Q: The target is a Ferritin and Dps family protein from Rhodospirillum rubrum, and the binder is a 69-residue minibinder.
Target sequence: MQFSSNTATPLLPNKSIESLGEHLSWAIELHAQVTQALWASRDPAQIVLHRVLIEVATEIETSAHLMASRITALGGDPRDPLQVEADRLFLLFQGFGPSDIRQQLLAVAASLAAFGHSLREAIRQAVSIDDAPTAHLFIELSRAIDRRFWALDSHISPHERRREDLSFDQDQDEGFDPQKPGESQSR
Starting binder, the first parent sequence: MDEYVRRMLGYMFEILRDSPTPENVEFFFRMLRTLGLLYRNRADDDYVTVEILDEDGNVIDYVRARRRR

Modelled complex:
Amino acid sequence: MQFSSNTATPLLPNKSIESLGEHLSWAIELHAQVTQALWASRDPAQIVLHRVLIEVATEIETSAHLMASRITALGGDPRDPLQVEADRLFLLFQGFGPSDIRQQLLAVAASLAAFGHSLREAIRQAVSIDDAPTAHLFIELSRAIDRRFWALDSHISPHERRREDLSFDQDQDEGFDPQKPGESQSR
Amino acid sequence: MDEYVRRMLGYMFEILRDSPTPENVEFFFRMLRTLGLLYRNRADDDYVTVEILDEDGNVIDYVRARRRR
């Protein structure tokens, strides 16, 4: 099937290349974050969690390769976005010590959820500009990421979280935040 | 609100409740900005609450932490 186009418009390939590049950069940062959690999850008592994290990392790597291939197919250079977001999600969580595996897992899950949300928005954008192959790719990635996210979620916190406000009682002193004294809180 | 956003907020609230370092706080607010979420801090003598807002200013979620012992 061929379509005739009297006017080549680079806007469609550029918008798809931009969206793919943003998500490729995100995937690379997310993969690094998951790898750090894998290194922290070496406790033999957590073998199932370790396997879940390996599957997440593999899925993200596969997603990155597929997006890079699509960028190339659109005439873009997948190397262009690799230099943009190196210090965002991954570096902020480097403050966790190796013994705080739960905090790292929560950070991975939060980042993976944000990625999953962004993939859903990317589908809508690709559809809106009539780039069906890119939309199809984002749909497949979204399904794969969804499976990995809910598997991870089920291993992090089996309790219901909706009771957090009712049973939540944090006793620790907030000694690091005195420089926010008098945050002008409306009533 | 997207189920992913709700789960992300829950995880970040737990991180901040247990480890409210300046680095974790900065990451939390950066994540809110990246996802286009608005927020408002509230505190009284007993609690600090971070409310998440939609574009119209309506509260759509929140987390509450005890202010001090």
Every structure and binding effect discussed here is computed; none has been measured. The first step combines three swaps: D2Q in the N-terminal loop, I15H in helix 1 and M31W in helix 2. Describe the change in predicted affinity.

A: Predicted affinity falls sharply, so the parent sequence stays. In the parent, binder D2 forms a salt bridge with target R120 and a hydrogen bond with H117, I15 rests against L106 and A107, and M31 lies on A110. The variant gives no trustworthy docked arrangement, so its new contacts can't be read. One likely factor is that neutral Q2 cannot keep the salt bridge, but the three swaps can't be separated.

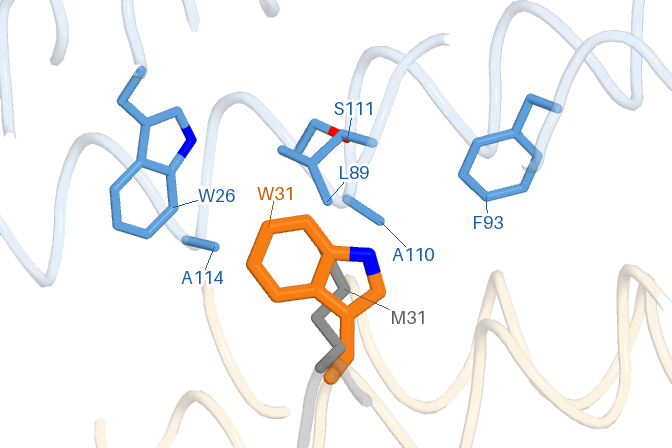
M31W, with the old side chain in gray, the new one in orange and target residues including W26, A110 and A114 in blue, the variant laid onto the earlier design's pose. Only one of the repeated predictions is pictured each time, with dashes for its possible hydrogen bonds; the text goes by what most predictions agree on, which may be fewer bonds.

Q: Next, Y4D near the start of helix 1, with F27Y in helix 2. Estimate whether the pair improves, impairs or maintains binding.

A: It likely impairs binding, and the parent sequence is kept. Binder Y4 lies across target A113, G116, H117, R120, D146 and F149, and hydrogen-bonds to D146. D4 gains a salt bridge with R120 but loses that broad contact and sits near D146, another negative charge. That repulsion may contribute. Y27 still finds aromatic neighbours, F90 and F93, but no longer touches L89 or L92. The pose also shifts, so the blame can't be divided.

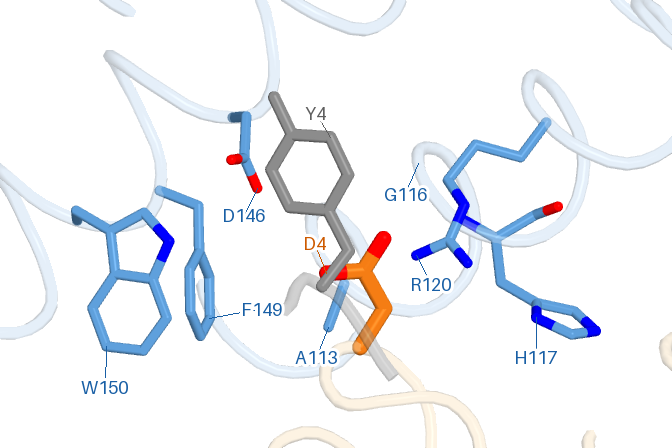
Y4D beside target residues including H117, R120, D146 and F149.

Q: I15V in helix 1 now comes with R40L on the first strand. How does this affect the binder's recognition of the target?

A: Recognition suffers badly in the prediction, and the parent sequence stands. I15 touches target L106 and A107, while R40 has no steady target contact. Valine is also greasy, only slightly smaller, so the contacts don't explain so large a loss. No reliable pose emerges to show what replaced them.

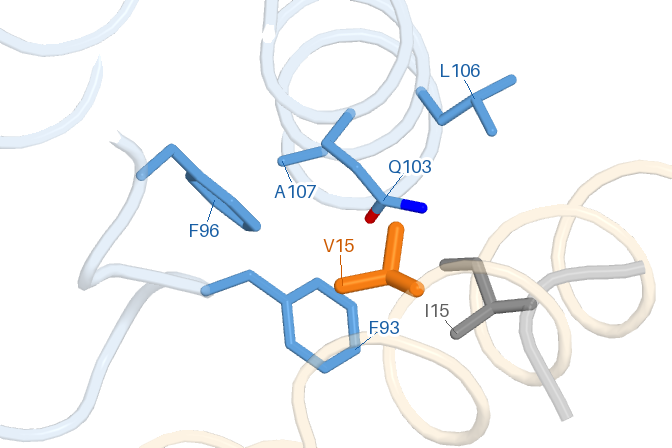
I15V beside target residues including F96, Q103, L106 and A107.

Q: Classify the effect on interface affinity of R7P in helix 1, taken with R40M and N41P on the first strand: enhancing, neutral or detrimental?

A: Strongly detrimental, by prediction; the parent sequence is unchanged. Binder R7 pairs with target D153 and lies against F149 and W150, while R40 and N41 do little at the interface. Proline removes the positive charge and tends to break helices, a probable reason for the loss. The docked arrangement is again unreliable, and the strand swaps may share the blame.

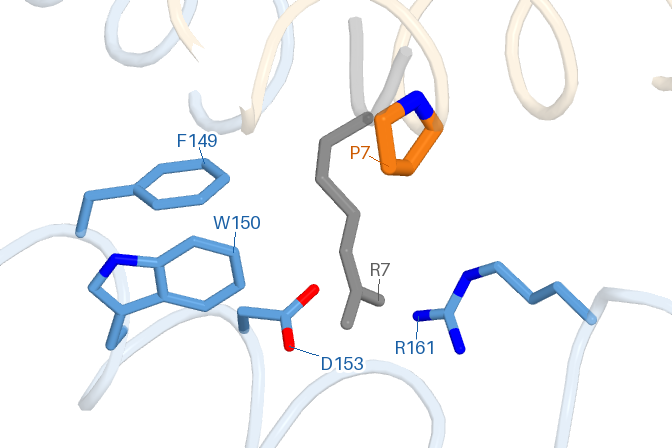
R7P beside target F149, W150, D153 and R161, the variant laid onto the earlier design's pose.

Q: Step five brings F27I and L35I in helix 2, plus R42F on the first strand. Would this variant outcompete the parent sequence for the target?

A: Plausibly not; the two look evenly matched in the prediction, and the parent sequence is retained. F27 touches target L89, L92 and F93; I27 touches L91 and L92. I35 keeps L35's contact with A114 and adds H117. Residue 42 matters little to the interface either way. The likely reading is that one greasy side chain stands in for another here, though the set was tested only as a whole.

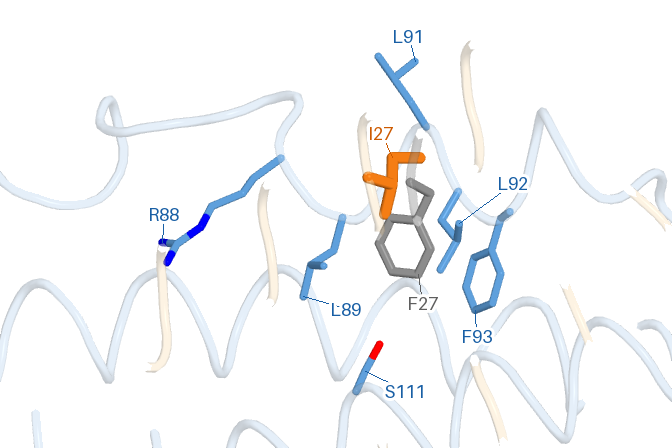
F27I beside target residues including L89, L91, L92 and F93.

Q: Y4R in helix 1 and L35K in helix 2 each introduce a positive charge. Describe the change in predicted affinity.

A: Predicted affinity drops steeply, and the parent sequence remains. Y4 has its wide contact around target H117, R120 and F149, and L35 sits on A114. An arginine at position 4 would lie near R120, also positive, and a lysine at 35 would bring charge to a small greasy alanine. Either could hurt, but no dependable pose shows which does.

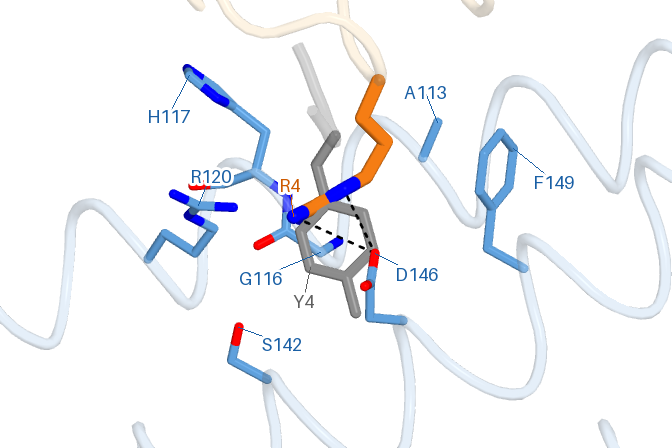
Y4R beside target residues including H117, R120, D146 and F149.

Q: L16E in helix 1, T21S in the following loop and R40M on the first strand all alter residues without steady target contacts. Estimate whether they improve, impair or maintain binding.

A: They likely impair it, and severely; the parent sequence holds. Since none of the original residues holds the target, the interface contacts offer no explanation. L16E does swap a greasy side chain for a charged one, which might disturb the binder itself, but that is only an inference. The model gives no firm pose.

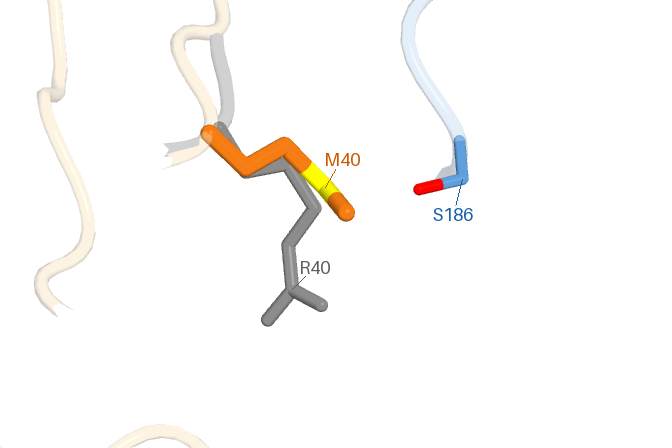
R40M beside target S186, the variant laid onto the earlier design's pose.

Q: G10D in helix 1 joins M31L and T34M in helix 2. What happens to recognition of the target?

A: Recognition improves in the prediction, so D10, L31 and M34 all enter the parent sequence. G10 touches nothing, whereas D10 forms a salt bridge with target R161 and meets P158. L31 keeps M31's contact with A110. M34 retains T34's contact with W26 and reaches R88. The new opposite-charge pair probably helps, but the three swaps arrive together and the pose shifts.

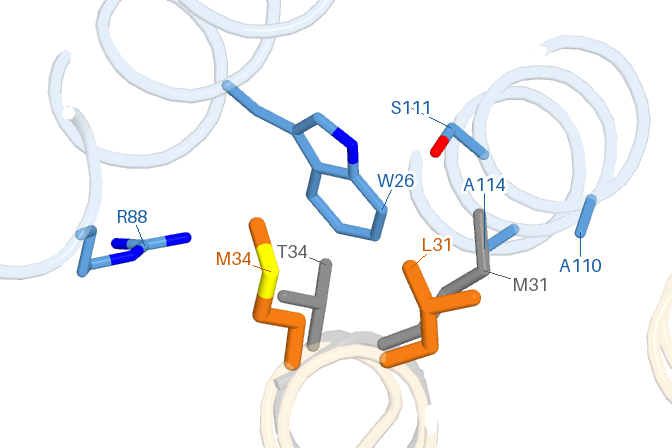
M31L and T34M beside target residues including W26, R88 and A110, the old binder laid onto the new pose.

Q: From that new parent, classify I15Y in helix 1, F27K in helix 2 and V63I on the third strand: enhancing, neutral or detrimental?

A: Detrimental, according to the prediction, so the parent sequence stays. Y15 trades target L106 and A107 for F96 and Q103, with a hydrogen bond from its backbone to Q103. K27 keeps L92 but loses A107, and its charge probably suits this greasy patch poorly. Residue 63 has only slight contact before and after. In the shifted pose L31, M34 and L35 also lose their listed contacts, so no single swap can be blamed.

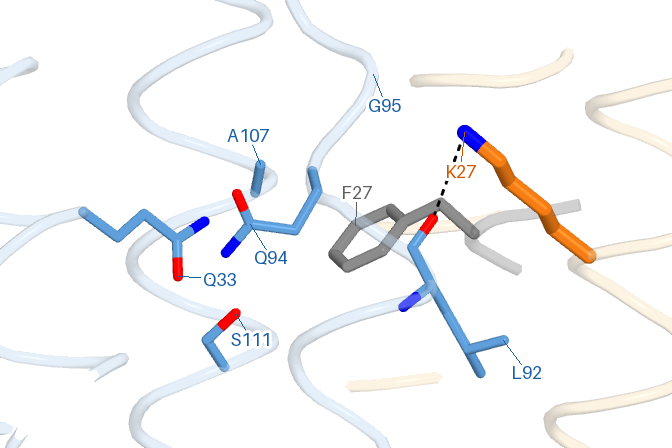
F27K beside target residues including Q33, L92, A107 and S111.

Q: E14R in helix 1 and E55R in a loop both reverse a charge. Would this variant outcompete the parent sequence?

A: Plausibly not; they are predicted to be about level, and the parent sequence is kept. E14 has a salt bridge with target R102, hydrogen bonds at H159 and contact with L106. R14 keeps only L106. E55 loses its salt bridge with R187. Losing so much without a clear penalty suggests these polar links count for little in the prediction.

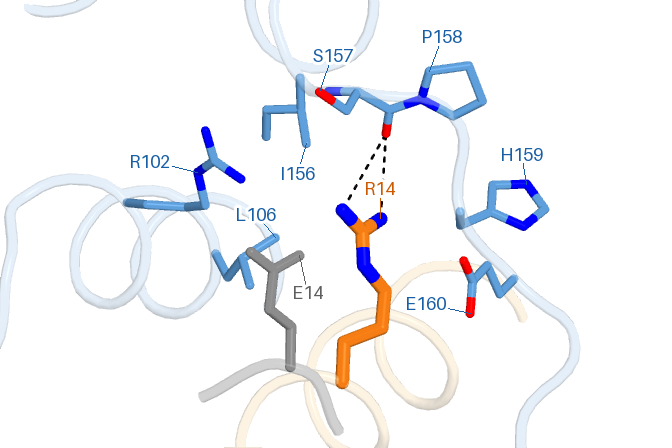
E14R beside target residues including R102, L106, H159 and E160.

Q: Position 14 changes again, now E14I, alongside L35Q in helix 2. Describe the change in predicted affinity.

A: Predicted affinity rises, and I14 and Q35 join the parent sequence. I14 gives up E14's polar links but still rests on target L106, a greasy match. Q35 keeps A114, adds contact with W26 and hydrogen-bonds to H117. Either swap could be responsible, and L31 also gains contacts with S111 and A114 as the pose shifts.

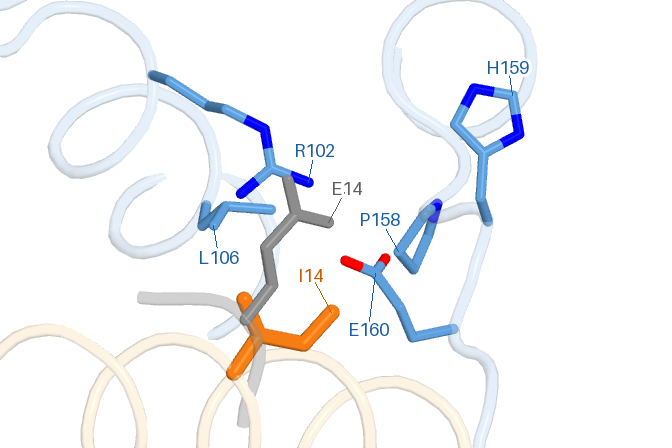
E14I beside target residues including R102, L106 and H159.

Q: Q35L now restores the earlier leucine, with L53R on the second strand. Estimate the effect on binding.

A: The pair likely impairs binding, leaving the parent sequence as it was. L35 touches target A114, H117 and S118 but loses W26 and the hydrogen bond to H117, which leucine's side chain cannot make. That may be part of the cost. Position 53 has no steady target contact before or after, though R53 can't be cleared of blame.

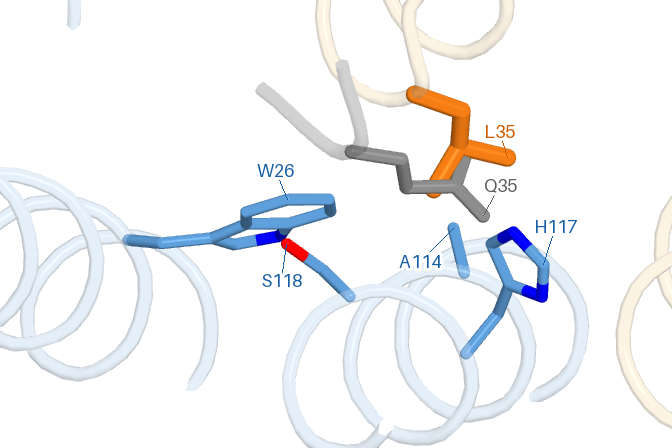
Q35L beside target W26, A114, H117 and S118.

Q: Two helix 2 swaps follow, F27Y and L31M. How well does this variant recognise the target?

A: Recognition suffers greatly in the prediction, and the parent sequence remains. F27 rests on target A107; Y27 moves to L92 and hydrogen-bonds to S111. L31 sits firmly on A110, S111 and A114, where M31 makes only slight contact. That weaker packing probably contributes, but the size of the drop can't be assigned to either swap.

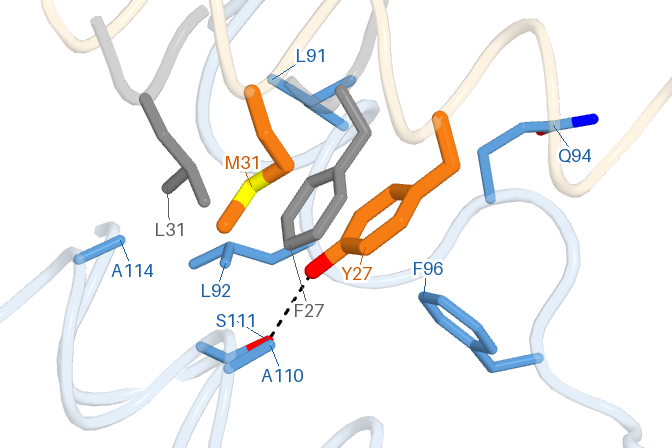
F27Y and L31M beside target residues including L92, A110, S111 and A114.

Q: L31M returns with I14E in helix 1. Classify the effect: enhancing, neutral or detrimental?

A: Detrimental, as predicted; the parent sequence stands. E14 regains the salt bridge with target R102 and the hydrogen bonds at H159 while still touching L106. M31 again loosens its hold on A110, S111 and A114. The recovered polar links evidently don't make up for whatever is lost, though the two swaps remain entangled.

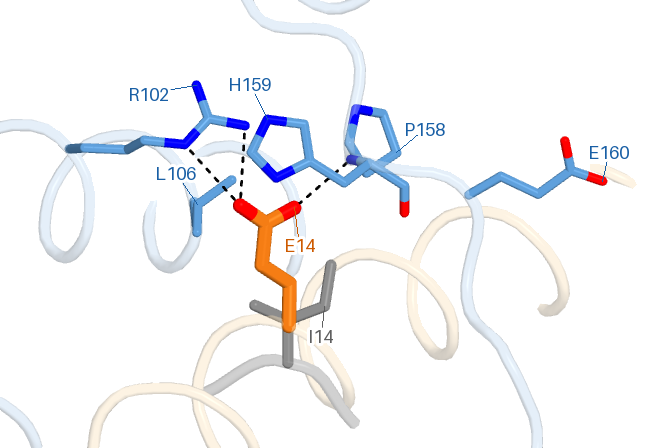
I14E beside target residues including R102, L106 and H159.

Q: Would a variant with R6Q in helix 1, R30F in helix 2 and R42E on the first strand outcompete the parent sequence?

A: No, plausibly it would lose by a wide margin, so the parent sequence is kept. R6 gives up a salt bridge with target E164, and R30 one with E29. F30 gains broad contact with E85, R88, L89 and L92, yet the prediction still worsens. Losing two opposite-charge pairs is a likely contributor. Residue 42 has no steady contact in either version.

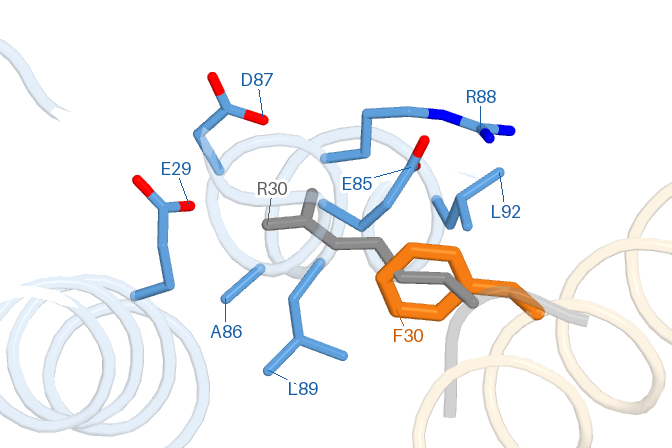
R30F beside target residues including E29, R88, L89 and L92.

Q: M8H in helix 1 is paired with R68S in the C-terminal tail. Describe the change in predicted affinity.

A: Predicted affinity falls, and the parent sequence doesn't change. H8 still touches target A110, as M8 does, but histidine is more polar and probably suits this small greasy surface less well. R68 and S68 both lack steady target contact. The contact list itself hardly accounts for the loss.

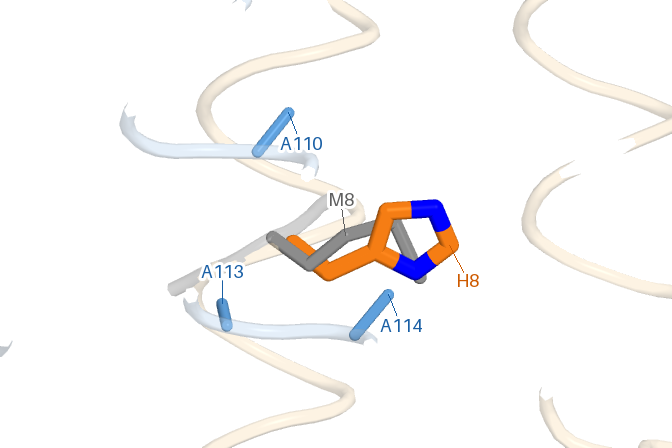
M8H beside target A110, A113 and A114.

Q: Y4G removes a large side chain from helix 1, while F29L alters a helix 2 residue with no steady target contact. Estimate whether they improve, impair or maintain binding.

A: They likely improve binding, so G4 and L29 enter the parent sequence. This is surprising from the contacts alone: G4 only grazes target A113 and R120, giving up Y4's broad contact and its hydrogen bond to D146. In the shifted pose, binder D18 forms a salt bridge with R102 and F27 reaches F96. Those gains may compensate, but the swaps aren't separated, and L29 still doesn't touch the target.

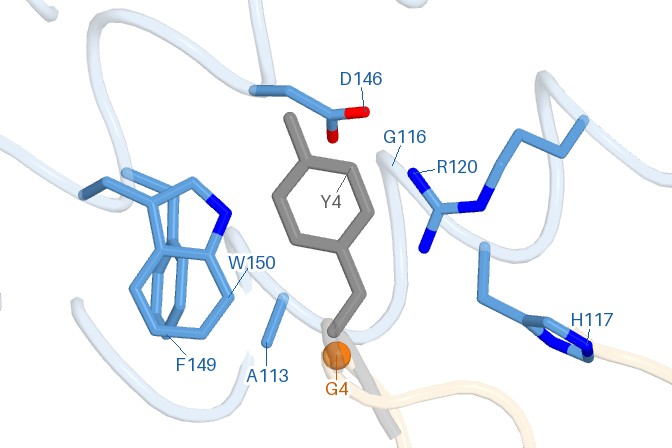
Y4G beside target residues including H117, R120, D146 and F149.

Q: Now D10E in helix 1, R30E in helix 2 and Y62F on the third strand. What happens to recognition?

A: Recognition suffers heavily in the prediction, and the parent sequence survives. E10 keeps D10's salt bridge with target R163, and F62 gains L166 and F168. R30, however, pairs with E29, and its side chain hydrogen-bonds to the backbone of R88. E30 pairs with R88 instead, but now carries the same charge as E29. That reversal is a plausible cause, not an isolated one.

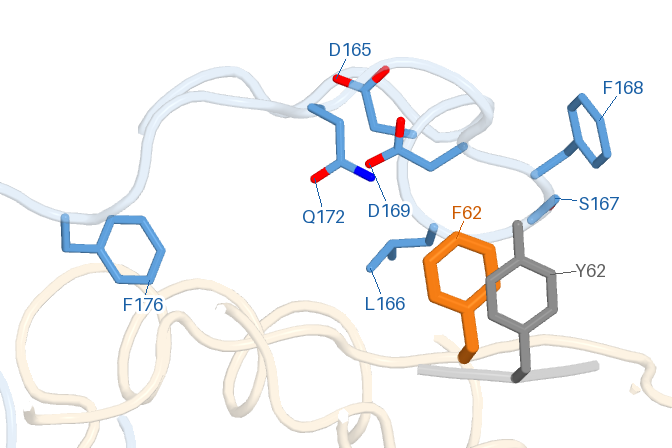
Y62F beside target residues including L166, F168 and F176.

Q: Which sequence is the overall best?

A: It is the parent sequence left by the Y4G and F29L step. It also carries G10D, E14I, M31L, T34M and L35Q, and is predicted to bind far better than the starting design.
Final binder: MDEGVRRMLDYMFIILRDSPTPENVEFFLRLLRMQGLLYRNRADDDYVTVEILDEDGNVIDYVRARRRR

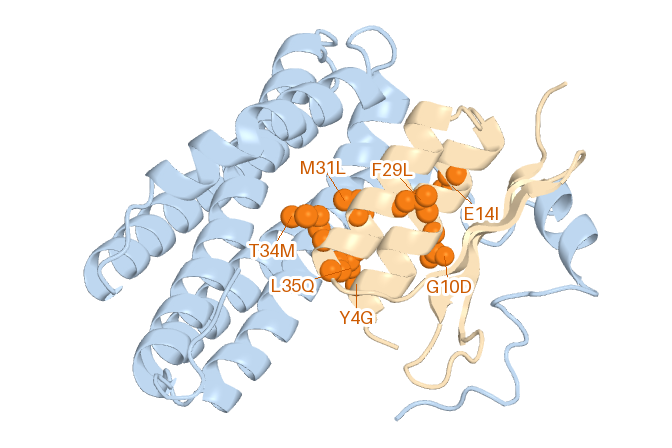
The whole final complex, with the target in pale blue, the binder in pale orange and the side chains that differ from the start as orange spheres.

Q: What does this target want from a binder?

A: The predictions favour two binder helices with a greasy centre and charged residues around it. In helix 1, M8, Y11, M12, I14 and I15 face target A110, L106 and their neighbours. Isoleucine is the best choice seen at 14, where glutamate's extra polar links bring no advantage. At 15, histidine, valine and tyrosine all appear in losing combinations, so isoleucine is the safer choice.

In helix 2, position 27 favours a greasy side chain: phenylalanine stays, isoleucine comes out level in a group, and tyrosine and lysine appear only in losing sets. Leucine suits 31 better than methionine or tryptophan, as far as combined swaps can show. M34 meets W26, and Q35 offers both contact with A114 and a hydrogen bond to H117.

Charge should answer charge. D2 faces target R120, R7 faces D153, D10 faces R163, D18 faces R102 and R30 faces E29. Both replacements of R30 belong to steps that fall sharply.

What to avoid is proline within helix 1 at position 7, and charge at position 4, where aspartate and arginine both sit in losing pairs and glycine in a winning one. More contacts don't guarantee a better prediction, as Y4G and R30F show. Swaps away from the interface aren't automatically safe either, and where several were made together, their separate effects remain open.